Target, the CRISPR-associated protein Cas2 from Hyphomicrobiales: MAVYIVSYDLRAPGRDYSTLYARLGQWKAVRGLESVWFINWDTTPVKIRDDLRQYVDANDLLFVAELKGPSAWSGLYGNAAQMLVTWIDNGSR

Starting design, a 94-residue minibinder: SAYREIERLFKEMVENGASESLLRELVRAANSPEYRNALGLYFADNIAPGKYYEAYKEIFRKLIEIAREEGLPKLQKAFEFLLERLIEIEKENQ

Computed backbone of the complex, before any changes:
């Protein structure tokens, strides 16, 4: 299991992105900032990116990275901080 | 906010039953991109990680029927996508 950060810049005002959000939800991703999500999953950044590209426009921007080192934050949405602490502690790698 | 209104509707339907009035209120709201995006976010935050899969599936089936009756094909497809994702989540949790 690894922890991934997914971020996007959605550039089509008024477009329905509900499918993008629902796909992230299917993976049990947690949203920590308006456009930043965290996923705990045994996968790769390329697989995440290629899957999510199906739900965005050609002009939309996607970024995916594995969290391998120390992380810090000042406020996150909902329970994302608690989930990150749990996932990072469980990984302890 | 659109997210809080979506939250109110789903909580009421899960706790007290999905009346036709509540379902039609949600269909009217989700016919706008703002509320449909809020629905997707609410799905990810609350429905996908939850435990009321049977109740949510029944709600989405009813929403699909209302969207079809009212001739709202884009909204119908959005609800169908959410239902399909929910069914797949349920299978993966088994």
């Amino acid at each position: 299991m690894a922890v991934y950060i997914v971020s996007y810049d959605l550039r089509a005002p008024g477009r329905d992105y509900s499918t993008l959000y629902a796909r992230l939800g299917q993976w049990k991703a947690v949203r920590g900032l308006e456009s930043v999500w965290f996923i705990n999953w045994d996968t790769t950044p390329v697989k995440i990116r290629d899957d999510l590209r199906q739900y965005v426009d050609a002009n939309d921007l996607l970024f995916v990275a594995e969290l391998k080192g120390p992380s810090a934050w000042s406020g996150l949405y909902g329970n994302a901080a608690q989930m990150l602490v749990t996932w990072i502690d469980n990984g302890s790698r | 906010s659109a997210y809080r209104e979506i939250e109110r509707l789903f909580k009421e339907m899960v706790e007290n039953g999905a009346s036709e009035s509540l379902l039609r209120e949600l269909v009217r709201a989700a016919n706008s991109p703002e509320y449909r995006n809020a629905l997707g976010l609410y799905f990810a935050d609350n429905i996908a990680p939850g435990k009321y899969y049977e109740a949510y599936k029944e709600i989405f089936r009813k929403l699909i029927e209302i969207a079809r009756e009212e001739g709202l094909p884009k909204l119908q497809k959005a609800f169908e996508f959410l239902l399909e994702r929910l069914i797949e989540i349920e299978k993966e949790n088994q």

The starting design lay against Cas2 along its helices 3 and 5. On helix 3, Arg36 and Asp45 formed salt bridges with target Asp16 and Arg31, Asn37 hydrogen-bonded to the target backbone at Arg15, Tyr17 and Ser18, and Leu41 nestled against target Tyr21, Arg31 and Trp37. On helix 5, Phe81 covered target Thr19, Ala22 and Tyr55, while Arg85, Glu88 and Ile89 gathered around target Gln26.

All structures and binding outcomes here were predicted by computer, not measured. Substitutions always refer to the binder.

## Candidate 1

With Ala44→Ile + Ala78→Pro, predicted affinity fell sharply from the starting design. No reliable complex emerged. Isoleucine may have crowded target Trp37, where Ala44 had rested, and proline may have distorted helix 5.

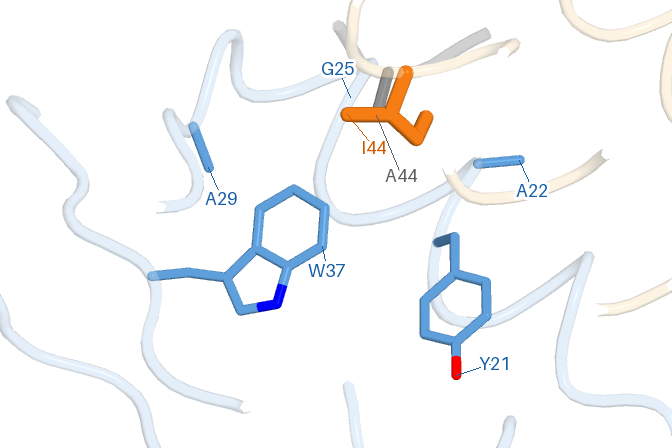
Ala44→Ile near target Tyr21 and Trp37, with the old side chain gray, the new one orange and target residues blue. Only one of the repeated predictions is pictured each time, with dashes for its possible hydrogen bonds; the text counts only contacts that most of the models share.

## Candidate 2

Pro49→Leu + Ala78→Thr + Glu92→Ala strengthened predicted binding and became the current lead. Leu49 on helix 3 reached target Lys28, which proline had not steadily touched, plausibly using the lysine's hydrocarbon stem. Thr78 grazed target Ser18 as well as Asp16, and Ala92 gave up a faint contact with target Gln26. Their individual contributions were not separated.

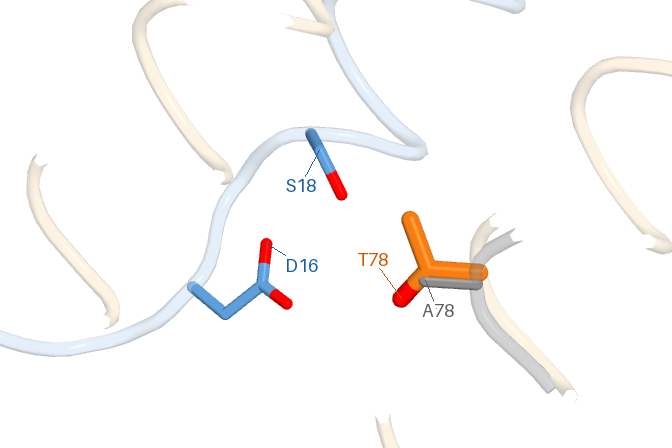
Ala78→Thr beside target Asp16 and Ser18.

## Candidate 3

Thr78→His + Glu88→Thr made predicted binding much weaker. Both helix 5 positions had only brushed the target, at Asp16 and Ser18 and at Gln26 respectively. Those light contacts did not explain why the binder's placement became uncertain.

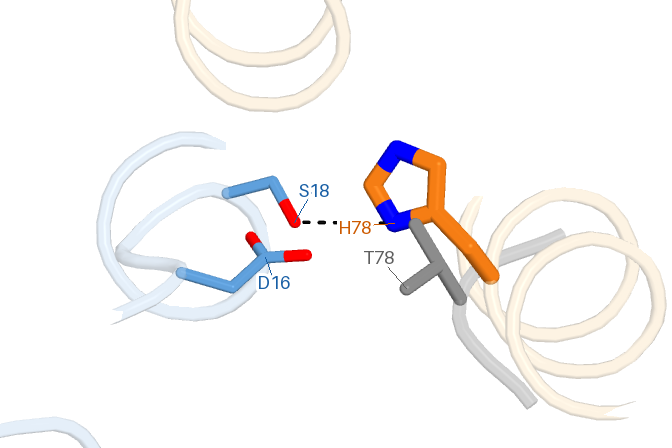
Thr78→His beside target Asp16 and Ser18.

## Candidate 4

Predicted affinity rose with Tyr52→Asn + Glu70→Gln + Ile89→Val, and all three were carried forward. Loop position 52 and helix 4 position 70 had no lasting target contact before or after, and Val89 met target Gln26 as isoleucine had. Binder Arg85 newly leaned on target Ala22, and binder Glu88 on Gln26, suggesting that helix 5 had settled closer.

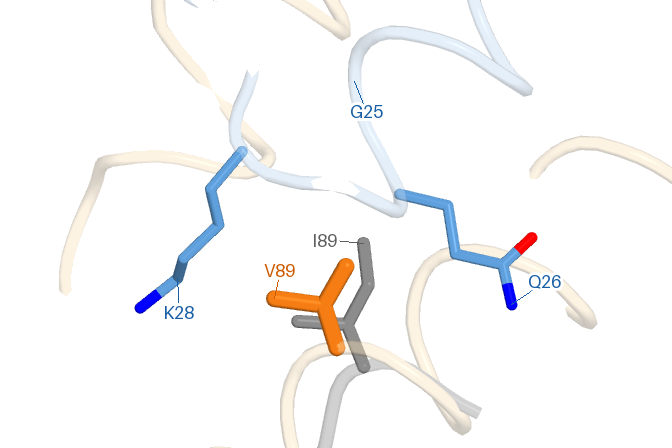
Ile89→Val near target Gly25, Gln26 and Lys28.

## Candidate 5

Phe43→Tyr + Thr78→Val + Phe81→Tyr brought a large drop in predicted affinity. All three kept their contacts, and Tyr81 added a hydrogen bond to target Tyr55, but binder Arg85 left target Ala22. Taking the new hydroxyls out of water may have cost more than that bond repaid.

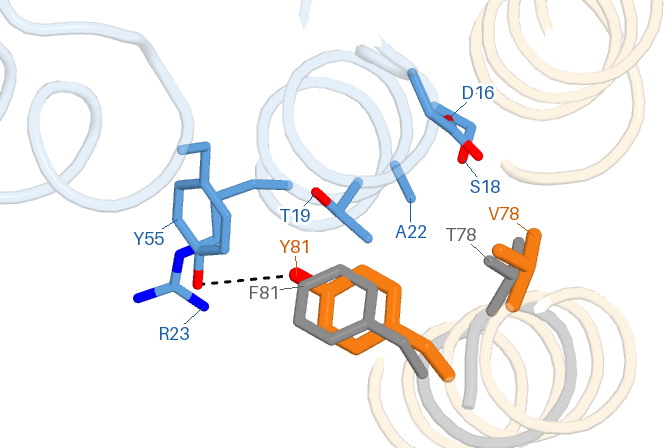
Phe81→Tyr and Thr78→Val near target Asp16, Ser18, Thr19, Ala22 and Tyr55.

## Candidate 6

For Leu82→Ile + Val89→Ile, predicted binding was stronger, making this the current lead. Position 82 still skimmed target Ala22, and the restored Ile89 stayed on target Gln26. The new contacts came on helix 3, between binder Pro33 and target Asp16 and between binder Phe43 and target Gly25. Since both directions of the swap at 89 had accompanied gains, neither residue was clearly preferable there.

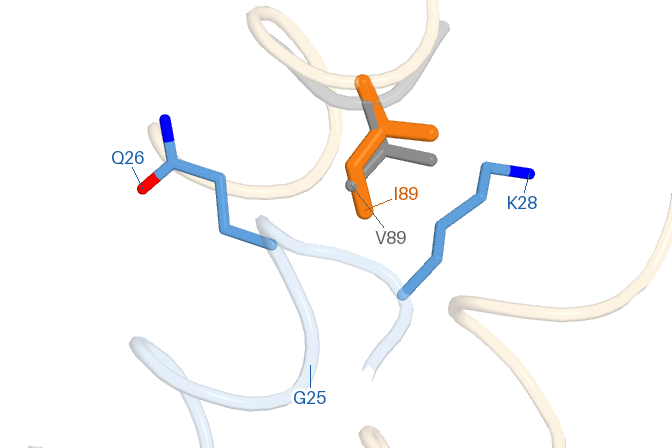
Val89→Ile near target Gly25, Gln26 and Lys28.

## Candidate 7

Leu41→Ile + Leu49→Met + Glu88→Lys lowered predicted affinity. Met49 and Lys88 kept their target partners, Lys28 and Gln26, but Ile41 lost target Trp37, perhaps because it branches closer to the backbone. The lead's hydrogen bond from binder Tyr53 to target Lys28 also disappeared, as did binder Arg85's packing against target Arg23.

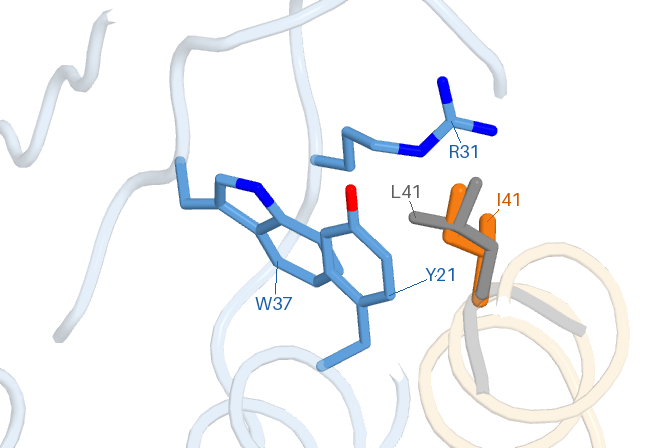
Leu41→Ile among target Tyr21, Arg31 and Trp37.

## Candidate 8

Predicted binding was far weaker with Leu41→Gln + Leu49→Ile. Gln41 retained target Tyr21 and Arg31 but lost Trp37; a polar amide probably suited this aromatic patch poorly. Target Lys28 lost both its contact with position 49 and its bond to binder Tyr53, and binder Glu88 slipped off target Gln26.

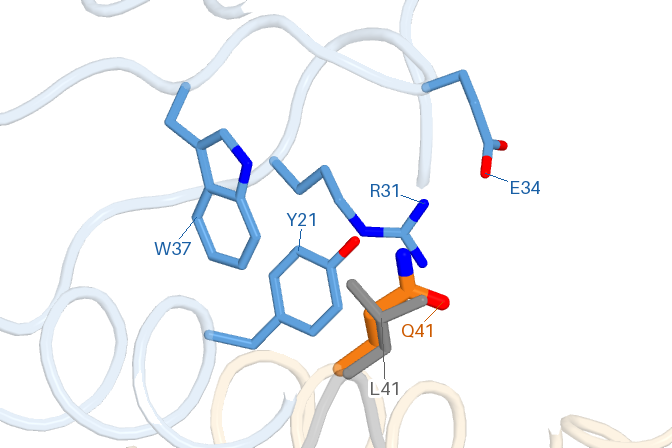
Leu41→Gln among target Tyr21, Arg31, Glu34 and Trp37.

## Candidate 9

Tyr3→Arg + Arg36→Ile + Phe81→Val cut predicted affinity steeply. The model found no dependable arrangement. Ile36 could not form the salt bridge to target Asp16, and valine was probably too small to replace the Phe81 ring. On helix 1, Arg3 may also have repelled target Arg31, which tyrosine had grazed.

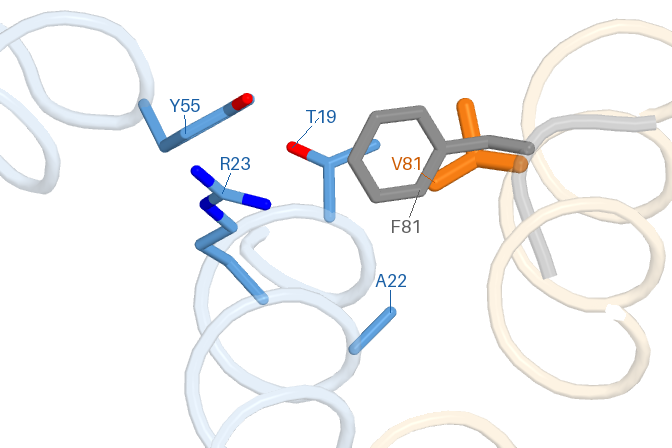
Phe81→Val near target Thr19, Ala22, Arg23 and Tyr55.

## Candidate 10

With Leu41→Met + Phe81→Met, predicted binding weakened. Both methionines kept their predecessors' contacts, and Met81 also reached target Arg23 and Gln26, with a backbone hydrogen bond to the latter. However, binder Phe43 came away from target Ala22 and Gly25, and binder Lys74 approached the like-charged target Arg15. The flexible chains may have let the binder shift into a poorer fit.

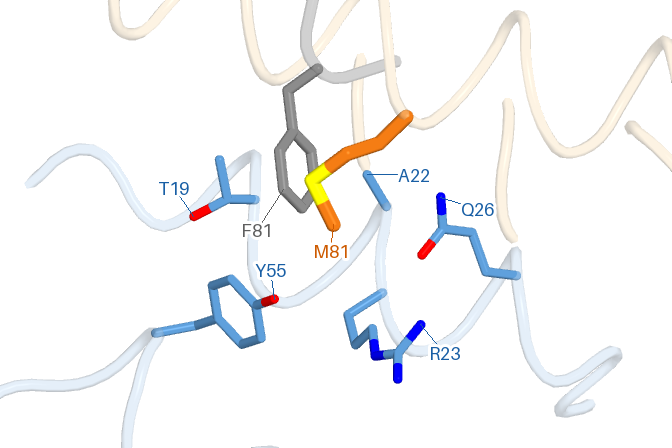
Phe81→Met near target Thr19, Ala22, Arg23, Gln26 and Tyr55.

## Candidate 11

Predicted affinity plunged with Leu41→Thr + Phe43→Thr + Phe81→Pro. The complex could not be modelled with confidence. Large hydrophobic groups that had covered target Tyr21, Ala22 and Trp37 were shrunk together, probably stripping much of the interface's core, while proline threatened helix 5.

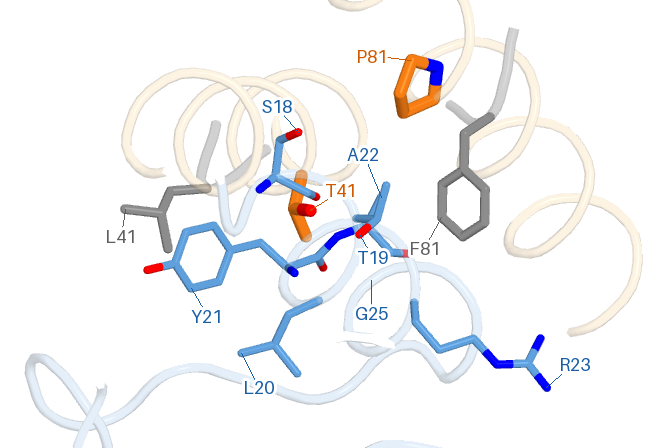
Leu41→Thr and Phe81→Pro, laid onto the earlier design's pose, near target Thr19, Tyr21 and Ala22.

## Candidate 12

Asn37→Tyr + Arg85→Phe + Glu88→His left predicted binding much weaker. No convincing pose remained. Tyrosine was unlikely to reproduce the bonds between Asn37's compact amide and the target backbone, and the Phe85 side chain could not hydrogen-bond to target Gln26, which Glu88 had also touched.

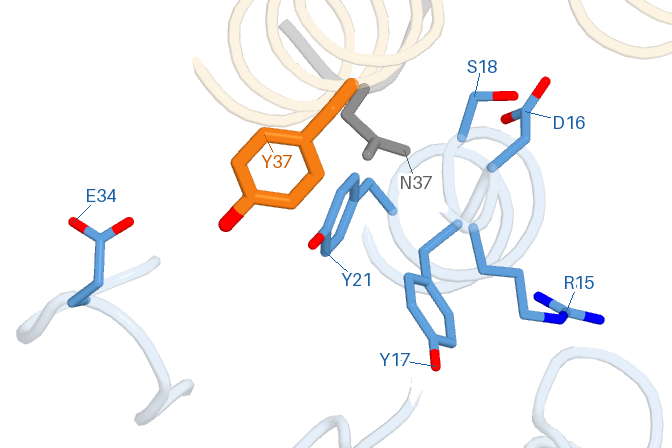
Asn37→Tyr, laid onto the earlier design's pose, near target Arg15, Asp16, Tyr17 and Ser18.

## Candidate 13

A steep fall in predicted affinity followed Tyr3→Phe + Phe43→Met + Ile89→Gln. The binder's position was unresolved. Tyr3 had been peripheral, so likelier causes were the loss of Phe43's flat ring over target Ala22 and Gly25, or of Ile89's nonpolar contact with target Gln26.

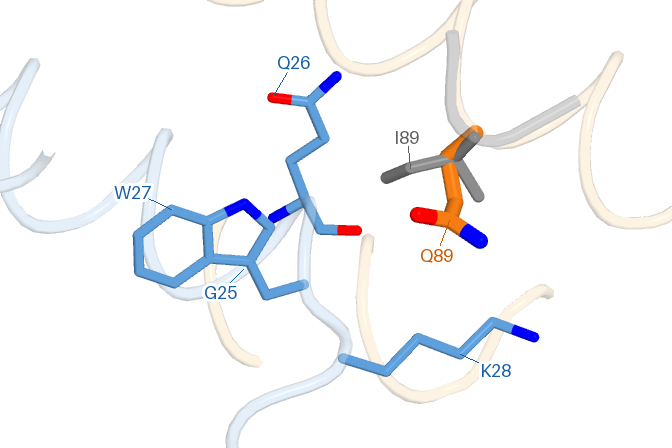
Ile89→Gln near target Gly25, Gln26, Trp27 and Lys28.

## Candidate 14

Pro33→Ala + Phe81→Tyr + Ile89→Val greatly weakened predicted binding. Tyr81 again bonded to target Tyr55, but Ala33 left target Asp16, Val89 lost target Gln26, and binder Phe43 and Ala48 lifted off the target helix. Tyr81 had now appeared in two large losses, making it a suspect, though it was never tested alone.

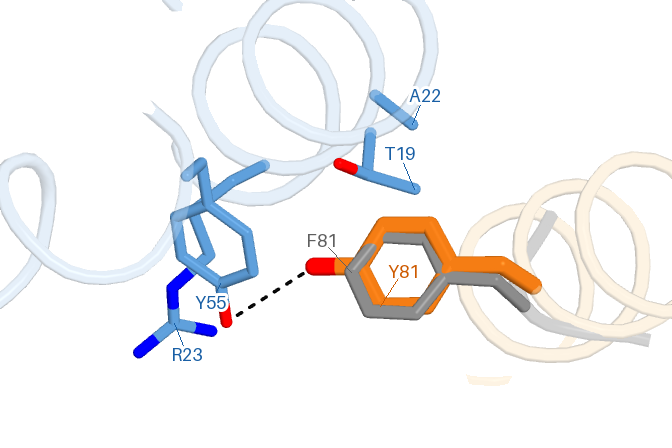
Phe81→Tyr near target Thr19, Ala22, Arg23 and Tyr55.

## Candidate 15

Under Asn37→Leu + Asp45→Gln, predicted affinity dropped heavily. No trustworthy complex formed. Leucine resembles asparagine in size, but its side chain cannot hydrogen-bond to the target loop's backbone, and neutral Gln45 could not keep the salt bridge with target Arg31. Either loss could have mattered.

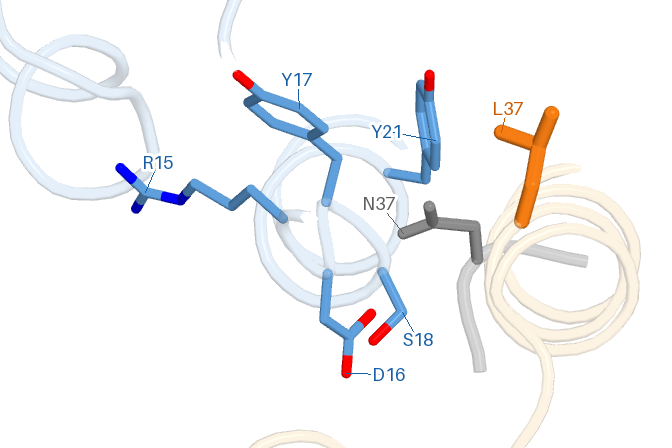
Asn37→Leu near target Arg15, Asp16, Tyr17, Ser18 and Tyr21.

## Candidate 16

Predicted binding was much weaker for Ala48→Pro + Thr78→Tyr. Pro48 stayed against target Gly25, and Tyr78 made firmer contact, with target Ser18 and Thr19. Yet binder Leu49 and Tyr53 both released target Lys28, and binder Arg85 left target Ala22. Proline may have bent helix 3, or the bulky tyrosine may have tilted the binder.

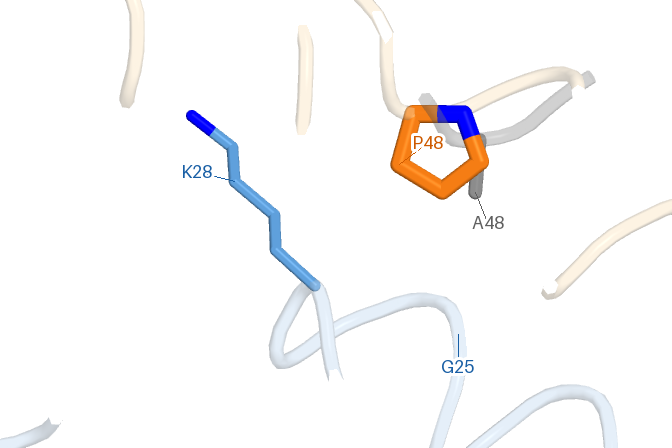
Ala48→Pro near target Gly25 and Lys28.

## Candidate 17

Phe43→Met + Glu88→Ala + Asn93→Phe sent predicted affinity far down. As in the earlier Met43 candidate, the pose was uncertain, again hinting that the ring mattered. Ala88 also offered less to target Gln26, while Asn93 had only brushed target Lys28.

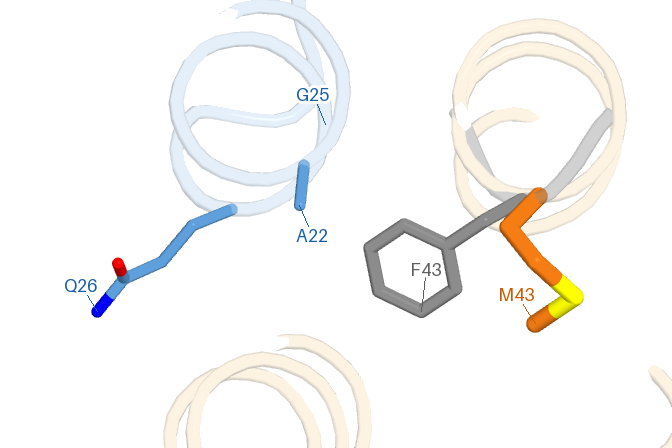
Phe43→Met near target Ala22, Gly25 and Gln26.

## Candidate 18

With Tyr3→Arg + Arg36→Lys + Ala44→Leu, predicted binding weakened drastically. No reliable pose was found. Lys36 preserved the charge facing target Asp16, though not arginine's geometry, and Arg3 again risked repelling target Arg31. Leu44, like isoleucine earlier, may have been too large beside target Trp37.

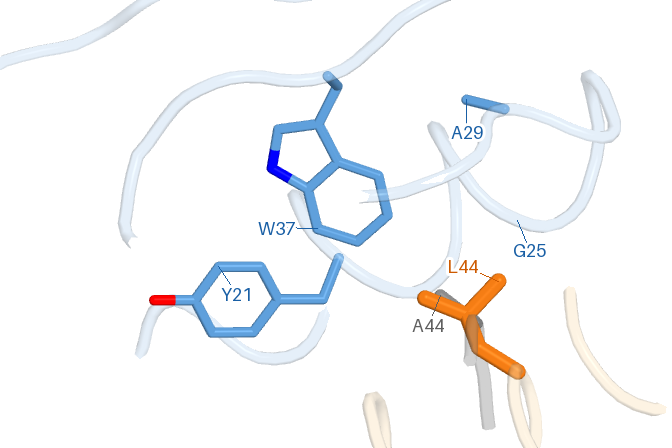
Ala44→Leu near target Tyr21, Gly25, Ala29 and Trp37.

## The best design

Candidate 6 was the best overall, with a confidently modelled interface and much stronger predicted binding than the start. It carried Pro49→Leu + Tyr52→Asn + Glu70→Gln + Ala78→Thr + Leu82→Ile + Glu92→Ala.

Its sequence: SAYREIERLFKEMVENGASESLLRELVRAANSPEYRNALGLYFADNIALGKNYEAYKEIFRKLIEIAREQGLPKLQKTFEFILERLIEIEKANQ

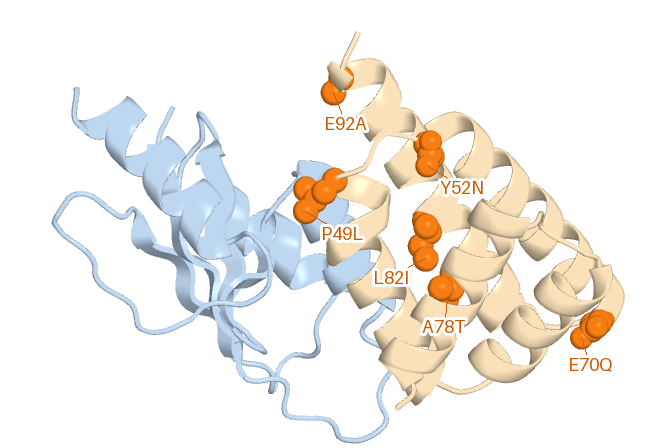
The whole final complex, with the target pale blue, the binder pale orange and side chains that differ from the start as orange spheres.

## What the predictions favored

Because substitutions came in groups, these preferences are inferences. The predictions favored a hydrophobic core of binder Leu41 against target Tyr21 and Trp37, Phe43 over target Ala22 and Gly25, and Phe81 on target Thr19, Ala22 and Tyr55, with small alanines at 44 and 48. Around it, they favored binder Asn37's amide on the target loop backbone, and binder Arg36 and Asp45 opposite target Asp16 and Arg31. At the rim, binder Leu49 and Tyr53 held target Lys28, while binder Arg85, Glu88 and an aliphatic residue at 89 surrounded target Gln26.

Gains came from changing the margins while keeping that core. The predictions argued against smaller, more polar or more flexible core residues, bulk at 44 or 78, new prolines in the contacting helices, and the removal of polar anchors, and an added contact was of little use when established ones were lost.